Q: What is the target?

A: It is translation initiation factor 5A from an archaeon of the DPANN group, possibly just one domain of the protein.

Q: Here is the target sequence: MEVERKELKELKPGKLVVIDGEPCRVVDISISKPGKHGEAKARVSAVSLFSGKKKNILGPGDMRVDVPILIRKTAQVIALMGDRAQLMDMESYETYEEDIPEDMKGKLEAGQEVEVWEILGRRLISRVR

And here is the starting 72-residue minibinder: QEISEEAKKAFLKYVKENAESEEQYERYAKYVLDLIEEEGWTFDEMVQFVAQMFGVKDKEALKKRIEELMNQ

In silico complex, binder last:
Amino acid sequence: MEVERKELKELKPGKLVVIDGEPCRVVDISISKPGKHGEAKARVSAVSLFSGKKKNILGPGDMRVDVPILIRKTAQVIALMGDRAQLMDMESYETYEEDIPEDMKGKLEAGQEVEVWEILGRRLISRVR
Amino acid sequence: QEISEEAKKAFLKYVKENAESEEQYERYAKYVLDLIEEEGWTFDEMVQFVAQMFGVKDKEALKKRIEELMNQ
């Protein structure tokens, strides 16, 4: 999985960023005015897509950060297996298993099509299509 | 499909009700408006974003609250 390098101050709410090896969605950014020390500082708050935990980056606005490349796929639910689902990619017909997100447990049925995000070598069921 | 004006107003009202300060409200309101108007986010995407913004775990409860605010 690929990333793009961007400056910390370029991040916008709603965008993705890698923090501690996890893909996170930016929910807040504040930039301080430069003092006599020169460089403005940026504080970015984000929420991990997988753990749901809030994370922060504080640093110079020109500090480089990784922005993950997101690939969106459609998959069909083949079977439900407790807290996991067997899915089939609708382009390749590859089958695989993936965790059912907590907010989707009890809401999936075999035969449904779902959107699956591929990001940093991981998969996440994002919504029912 | 674009978020209706009623939904946009409801999200902004929700941000107003939950912001910790006027400064936070002004920042968060701008983020919400930019995502709706410039990025074209859907209703469900905005519910998820606002839940993350305020640390709300129960997204369905948030969705219902937004729907209630749409009818005020």
């Amino acid at each position: 999985m690929e990333v793009e390098r961007k400056e910390l101050k370029e991040l916008k709410p709603g965008k993705l960023v890698v923090i501690d090896g996890e893909p996170c969605r930016v929910v807040d950014i504040s930039i301080s005015k430069p003092g006599k020390h020169g460089e403005a500082k940026a504080r970015v708050s984000a929420v991990s897509l997988f753990s749901g935990k809030k994370k922060n980056i504080l640093g110079p606005g020109d500090m480089r950060v990784d922005v993950p490349i997101l690939i969106r796929k459609t998959a069909q639910v083949i079977a439900l297996m407790g807290d996991r689902a067997q899915l089939m990619d609708m382009e390749s017909y590859e089958t695989y298993e993936e965790d059912i997100p907590e907010d989707m447990k009890g809401k999936l049925e075999a035969g449904q099509e779902v959107e699956v995000w591929e990001i940093l070598g991981r998969r996440l069921i994002s919504r029912v299509r | 499909q674009e978020i209706s004006e009623e939904a946009k107003k409801a999200f902004l009202k929700y941000v107003k009700e939950n912001a910790e300060s006027e400064e936070q409200y002004e920042r968060y309101a701008k983020y919400v408006l930019d995502l709706i108007e410039e990025e074209g986010w859907t209703f469900d995407e905005m519910v998820q974003f606002v839940a993350q913004m305020f640390g709300v775990k129960d997204k369905e409860a948030l969705k219902k609250r937004i729907e209630e605010l749409m009818n005020q």

Where does it sit?

A: It lies across a surface made mostly of strands. Binder helices 2 and 3 cover the target's Pro13, Gly14 and the stretch from Arg25 to Ile29, while helix 4 reaches the target's Asp103 and Lys107. All structures and binding effects here come from computation, not measurement. Each design is compared with the parent, the best one so far.

Q: Start with Y31L/W41N. Binder Tyr31, in helix 2, rests on target Pro13 and Asp28 and hydrogen-bonds to Asp28 and the Ile29 backbone. Binder Trp41, in a loop, lies against target Gly14. Is the binder predicted to become less sticky?

A: Yes, much less, and no reliable pose emerges. Leucine cannot make tyrosine's hydrogen bonds, and asparagine lacks tryptophan's broad face, so either mutation could be responsible.

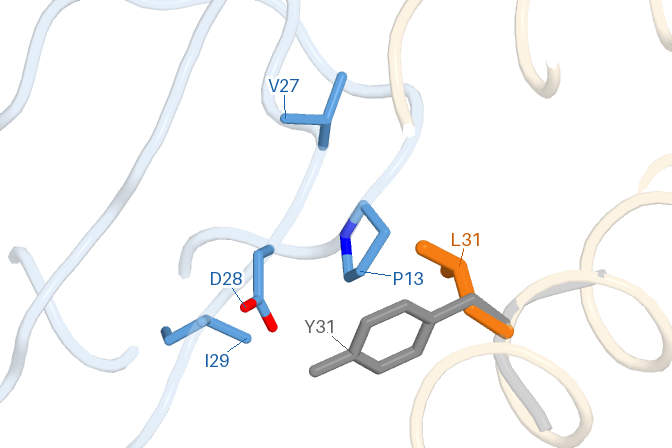
Y31L overlaid on the parent's pose near target Pro13, Val27, Asp28 and Ile29, with the old side chain gray, the new one orange and target residues blue. Each close-up shows one of several predicted models, with close polar atoms joined by dashes; a bond that most other predictions lack is treated as absent in the text.

Q: Judge Y31R/W41S, which replaces the same aromatic residues. Does predicted binding drop?

A: Yes, sharply, again without a dependable pose. Arginine could in principle pair with target Asp28, but that apparently does not make up for losing both rings.

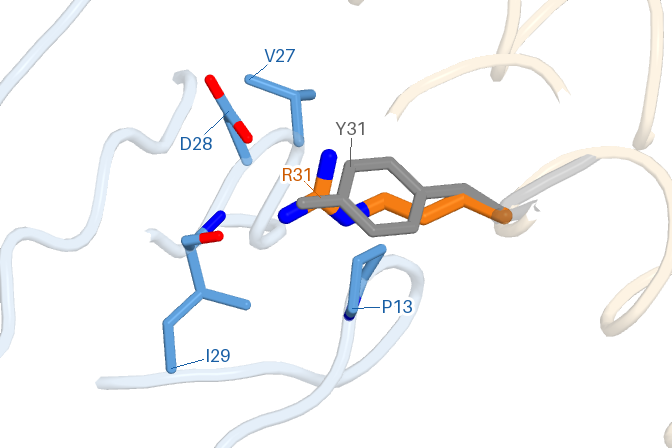
Y31R overlaid on the parent's pose near target Pro13, Val27, Asp28 and Ile29.

Q: Binder Glu45, in helix 3, has no consistent target contact. Sort E45D by its prediction: stronger binder, weaker binder or no change.

A: Much stronger binder, and it becomes the parent. Asp45 forms a salt bridge with target Arg72. The charge is unchanged, so the shorter, less flexible side chain probably holds its carboxylate in a better place.

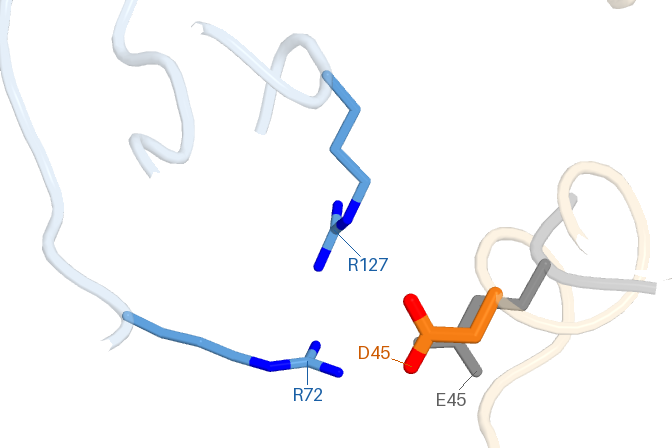
E45D with target Arg72 and Arg127.

Q: Binder Leu35, in helix 2, only grazes target Pro13 and Gly14. Does modelled binding survive L35N intact?

A: Yes, about unchanged, so the parent stays. Asn35 hydrogen-bonds to the target's Pro13 backbone. Elsewhere, binder Glu38 pairs with target Lys15 and binder Met53 settles against target Val27, but binder Trp41 loses the contact it has with target Arg25 in the parent. The gains and losses seem to cancel.

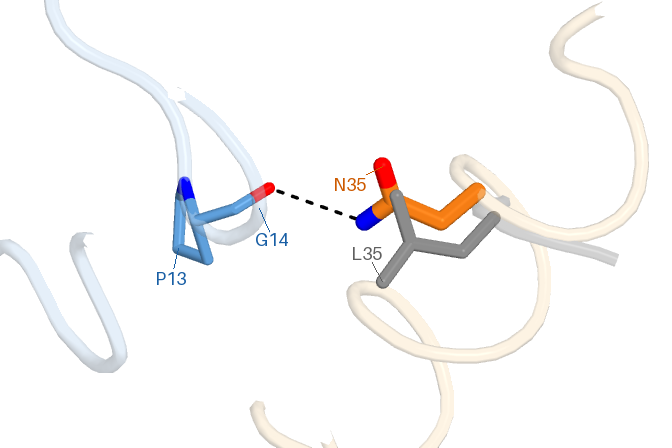
L35N with target Pro13 and Gly14.

Q: L35A/M53D changes that leucine along with binder Met53, which brushes target Val27 from helix 3. Is the binder expected to be less sticky?

A: Yes, far less, with no convincing pose. Alanine removes bulk and aspartate brings a charge toward a nonpolar valine. Either could hurt.

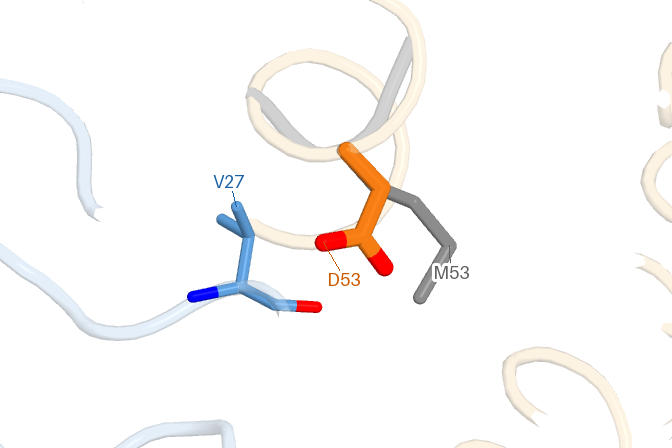
M53D overlaid on the parent's pose near target Val27.

Q: Binder Phe49, in helix 3, covers target Pro13, Gly14 and Val27. Judge F49K: does computed binding fall?

A: Yes, steeply, and the binder finds no clear placement. A flat, nonpolar ring suits this patch, where glycine leaves the backbone exposed. Lysine probably loses that fit and brings a charge that is costly to bury.

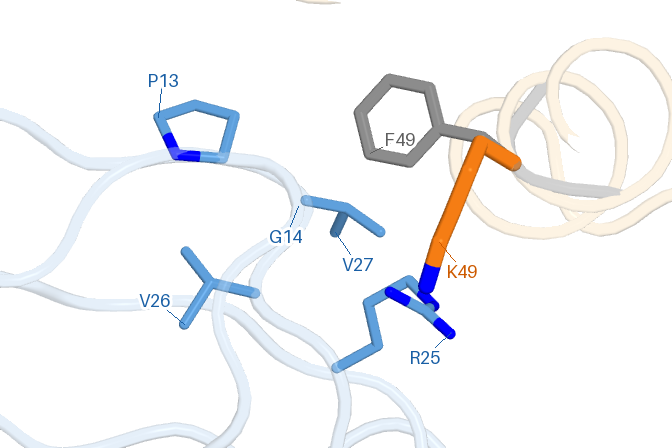
F49K overlaid on the parent's pose near target Pro13, Gly14, Arg25, Val26 and Val27.

Q: Binder Thr42, in a loop, makes no lasting contact with the target. Is T42E predicted to be stronger, weaker or unchanged?

A: Essentially unchanged, and it is not kept. Glu42 finds no lasting partner either, though binder Leu35 moves against target Gly14. An added charge seems to do little without a partner.

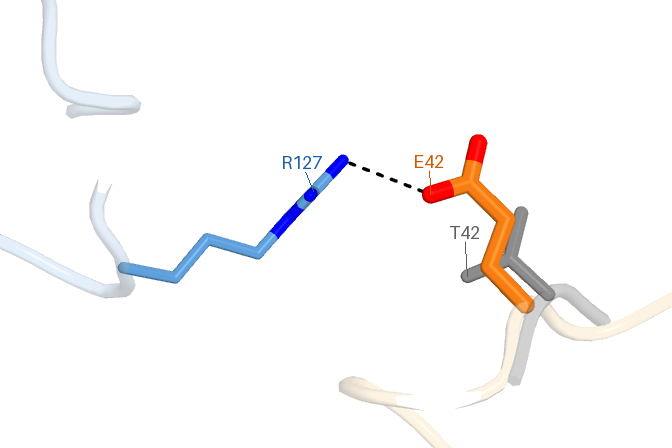
T42E with target Arg127.

Q: F49I/M53L replaces the binder's ring over target Pro13, Gly14 and Val27, and its methionine beside Val27. Does predicted binding come through intact?

A: No, it weakens greatly, and the binder adopts a different pose. Ile49 now meets target Leu58, while Leu53 has no stable contact. Both replacements are hydrophobic, which suggests that shape matters too, although their effects cannot be separated.

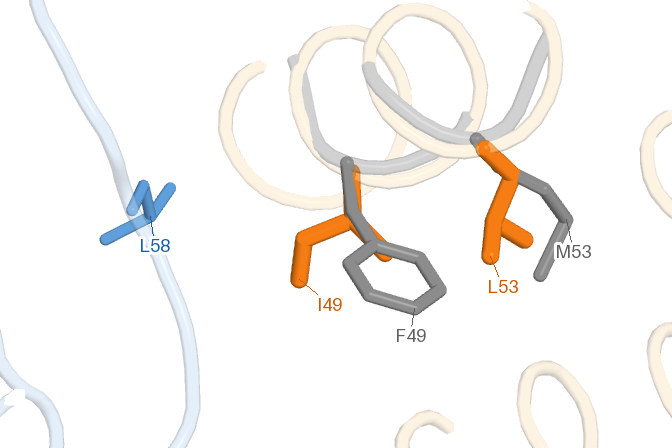
F49I/M53L with target Leu58, the old binder overlaid on the new pose.

Q: Binder Gln48, in helix 3, lightly touches target Trp117. Does Q48R make the binder less sticky in the model?

A: Yes, much less. Yet Arg48 forms a salt bridge with target Asp103, and binder Leu35 gains contact with target Gly14. These contacts do not explain the loss, and they show that a new salt bridge is no guarantee of improvement.

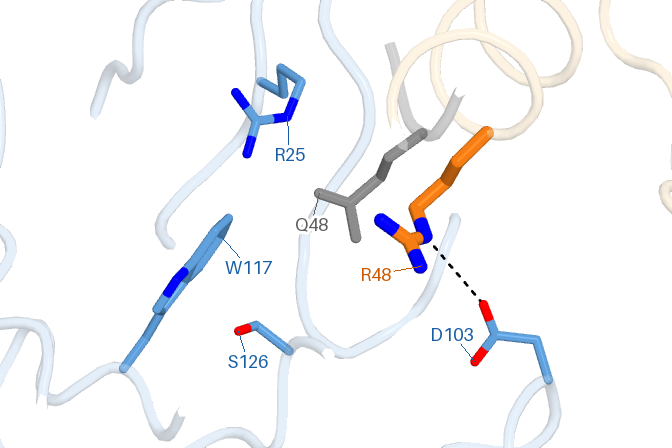
Q48R with target Arg25, Asp103, Trp117 and Ser126.

Q: Binder Arg27, in helix 2, forms a salt bridge with target Asp28. Judge R27G: is binding expected to drop?

A: Yes, heavily, and no trustworthy pose remains. The likely cause is the lost charge pair, and glycine may also loosen the helix.

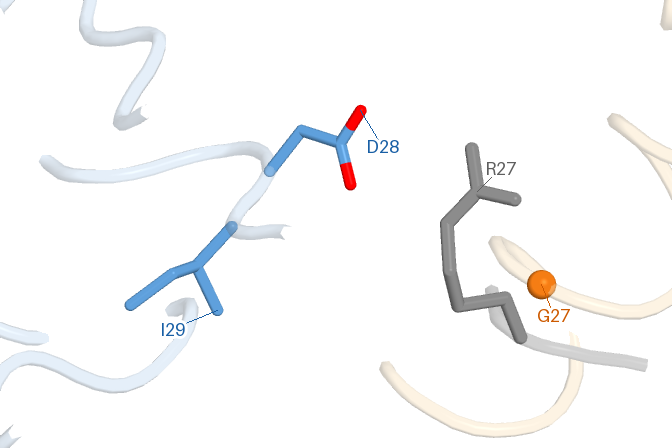
R27G with target Asp28 and Ile29.

Q: Return to binder Leu35, at the edge of target Pro13 and Gly14. Which predicted bin does L35E fall into: stronger, weaker or no change?

A: Much weaker, with an uncertain pose. Asparagine is tolerated here, so polarity alone is unlikely to be the problem. Glutamate may push a negative charge toward the target's backbone oxygens, to which asparagine can donate a hydrogen bond.

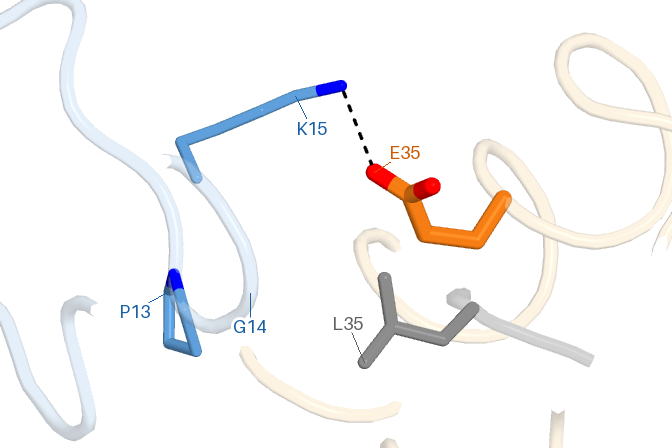
L35E with target Pro13, Gly14 and Lys15.

Q: W41L/F49N replaces binder Trp41, which lies on target Gly14 and Arg25, and binder Phe49, on target Pro13, Gly14 and Val27. Does modelled binding survive?

A: No, it weakens severely, leaving no reliable pose. Both rings over target Gly14 are gone, and the smaller replacements probably cannot cover that surface. Their separate shares are unknown.

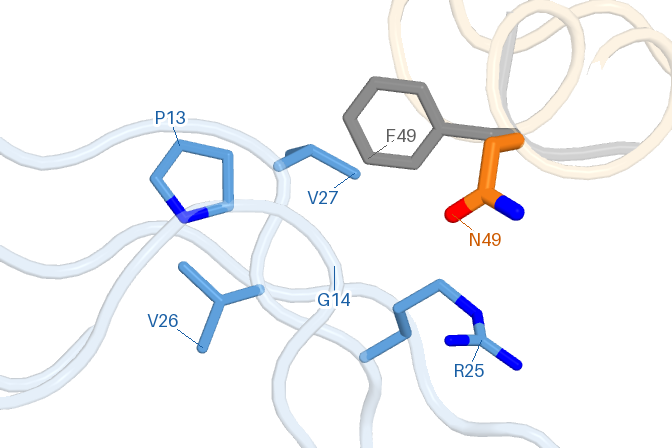
F49N overlaid on the parent's pose near target Pro13, Gly14, Arg25, Val26 and Val27.

Q: M53F puts a ring where the binder's methionine skims target Val27. Is the binder predicted to become less sticky?

A: Yes, far less, and its placement becomes uncertain. Methionine's slight contact does not account for this. Perhaps its flexible chain fits a space that a rigid ring cannot.

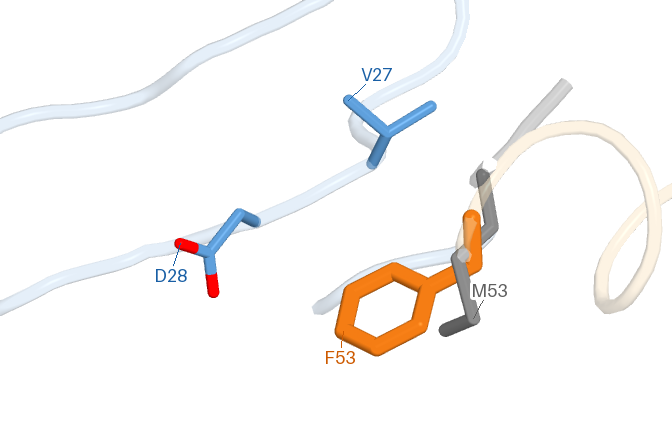
M53F with target Val27 and Asp28.

Q: Binder Gln52, in helix 3, hydrogen-bonds to target Arg25 and leans on target Val47. Binder Asp58, in a loop, has no regular target contact. Judge Q52V/D58E: does computed binding drop?

A: Yes, greatly, with no dependable pose. Valine's side chain cannot hydrogen-bond and suits helices less well, which makes it a plausible cause, but the loop mutation may contribute.

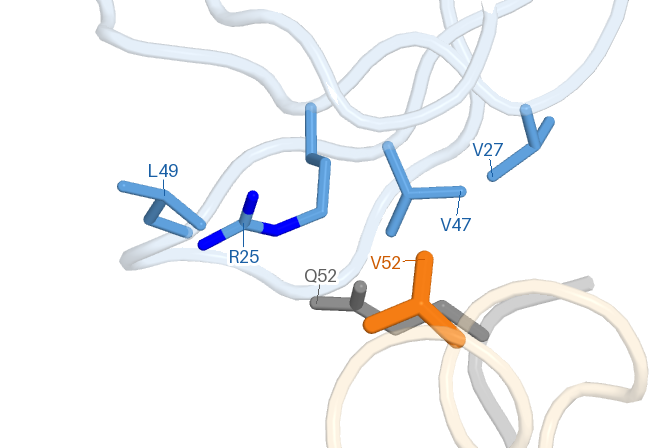
Q52V with target Arg25, Val27, Val47 and Leu49.

Q: Y31A/D58N changes that loop aspartate and the binder tyrosine that meets target Pro13, Asp28 and Ile29. Is the prediction stronger, weaker or no change?

A: Much weaker, without a clear pose. Alanine has neither the ring nor the hydroxyl, which probably matters, although D58N is not assessed alone.

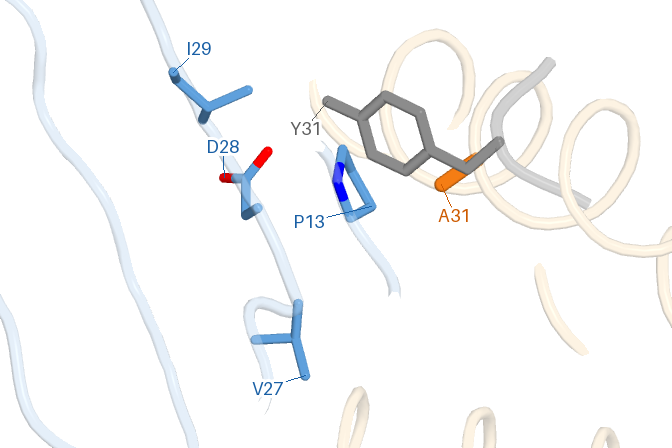
Y31A overlaid on the parent's pose near target Pro13, Val27, Asp28 and Ile29.

Q: Y31I/F49W alters both binder rings that touch target Pro13. Is binding expected to stay intact?

A: No, it weakens greatly, and the binder docks differently. Ile31 lies against target Glu39, Lys41, Gly59 and Pro60, while Trp49 touches target Leu58 and hydrogen-bonds to its backbone. The lost hydroxyl, the larger ring or both may disfavor the original arrangement.

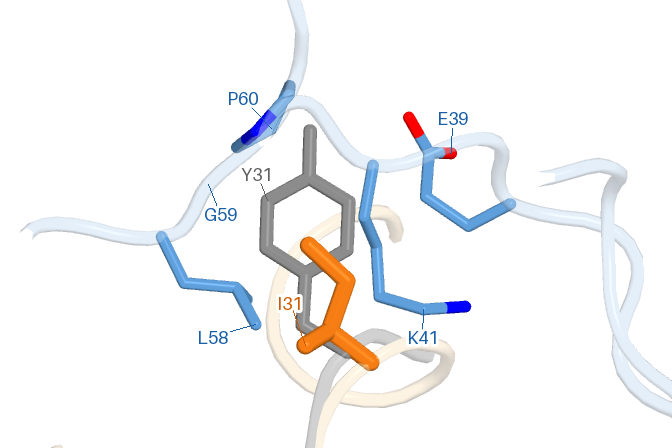
Y31I with target Glu39, Lys41, Leu58, Gly59 and Pro60, the old binder overlaid on the new pose.

Q: Consider Y28F/E60Y. In the parent, binder Tyr28, in helix 2, touches and hydrogen-bonds to target Asp28, while binder Glu60, in helix 4, only just reaches target Lys107. Is the binder less sticky in the prediction?

A: No, it is stickier, and this design becomes the parent. Phe28 still touches target Asp28, without the hydrogen bond. Tyr60 spreads over target Asp103, Met104 and Lys107. Binder Leu35, Asp44 and Gln48 also gain contact with target Gly14, Arg127 and Trp117, respectively. The broader packing may explain the gain, but this design alone cannot assign the credit.

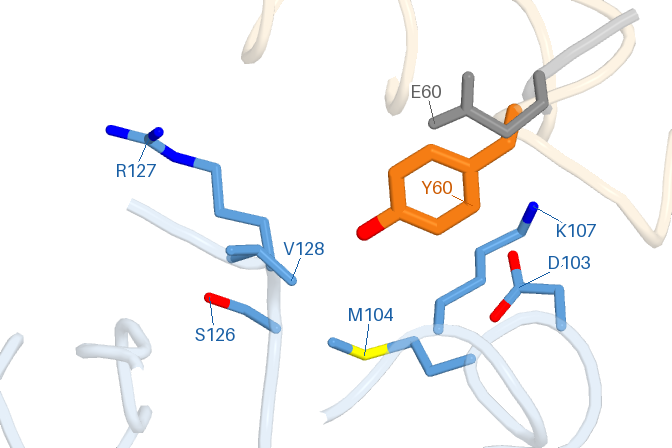
E60Y with target Asp103, Met104, Lys107, Ser126, Arg127 and Val128.

Q: Y60E replaces the binder tyrosine on target Asp103, Met104 and Lys107 with glutamate, keeping Phe28. Judge it: does predicted binding drop?

A: Yes, sharply. Glu60 forms a salt bridge with target Lys107 but does not cover Met104. Binder Gln48 leaves target Trp117, and binder Lys59 replaces Asp58 in resting against target Asp103. This isolates the value of Tyr60, whose ring seems to offer more than the charge pair. Nothing shows that Y28F helps on its own.

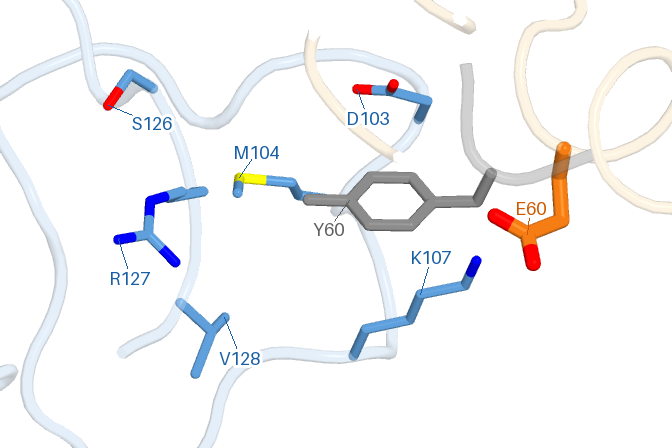
Y60E with target Asp103, Met104, Lys107, Ser126, Arg127 and Val128.

Q: R27Q puts a neutral, polar residue in place of the binder arginine paired with target Asp28. Is it modelled as stronger, weaker or unchanged?

A: Much weaker, and the pose shifts. Gln27 touches target Pro13 and hydrogen-bonds to the target's Ile29 backbone. Binder Phe28 and Tyr31 both lose target Asp28, while binder Tyr31 and Val32 meet target Lys12 and Pro13, respectively. Together with the glycine result, this suggests that the salt bridge keeps helix 2 in register.

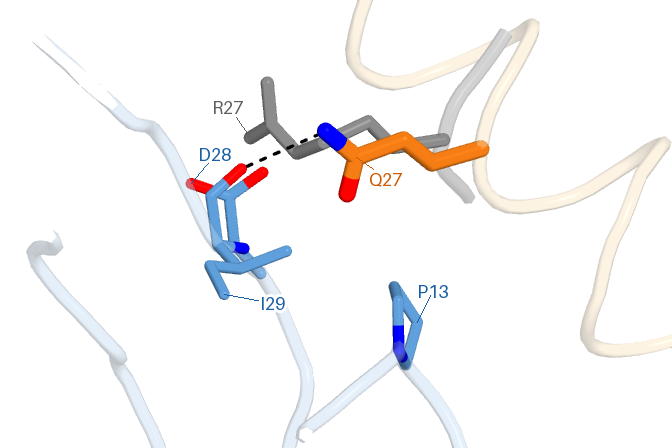
R27Q with target Pro13, Asp28 and Ile29, the old binder overlaid on the new pose.

Q: Which design is best overall?

A: The one carrying Y28F/E45D/E60Y, which is predicted to bind far better than the start, with a confidently modelled interface. Its sequence is: QEISEEAKKAFLKYVKENAESEEQYERFAKYVLDLIEEEGWTFDDMVQFVAQMFGVKDKYALKKRIEELMNQ

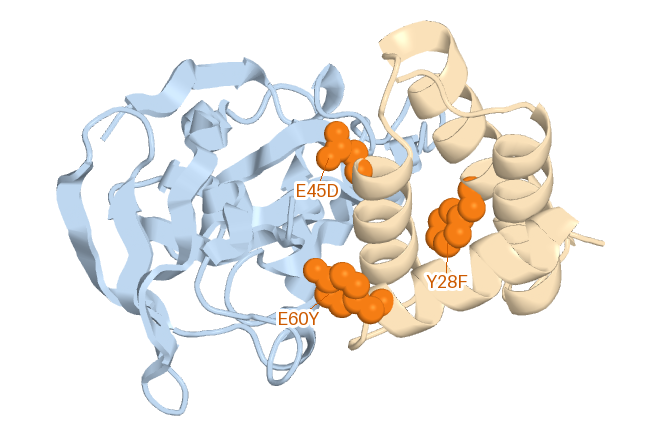
The whole final complex, with the target pale blue, the binder pale orange and side chains that differ from the start as orange spheres.

Q: What does this target want from a binder?

A: The predictions favor aromatic cover over the target's Pro13, Gly14 and Val27, with charged partners around it. On the binder, Phe49 covers that patch, and Arg27 pairs with target Asp28. Tyr31, Trp41 and Gln52 also look worth keeping for their packing and, at 31 and 52, their hydrogen bonds, though each is changed only alongside another mutation.

The gains come from a short acidic side chain at binder position 45, facing target Arg72, and a tyrosine at 60, lying across target Asp103, Met104 and Lys107. Binder Asp44 and Lys59 add salt bridges to target Arg127 and Asp103, though neither is varied.

Binder position 42 tolerates glutamate and position 35 tolerates asparagine. The predictions argue against glutamate at 35 or 60, arginine at 48, lysine at 49, phenylalanine at 53 and giving up the positive charge at 27.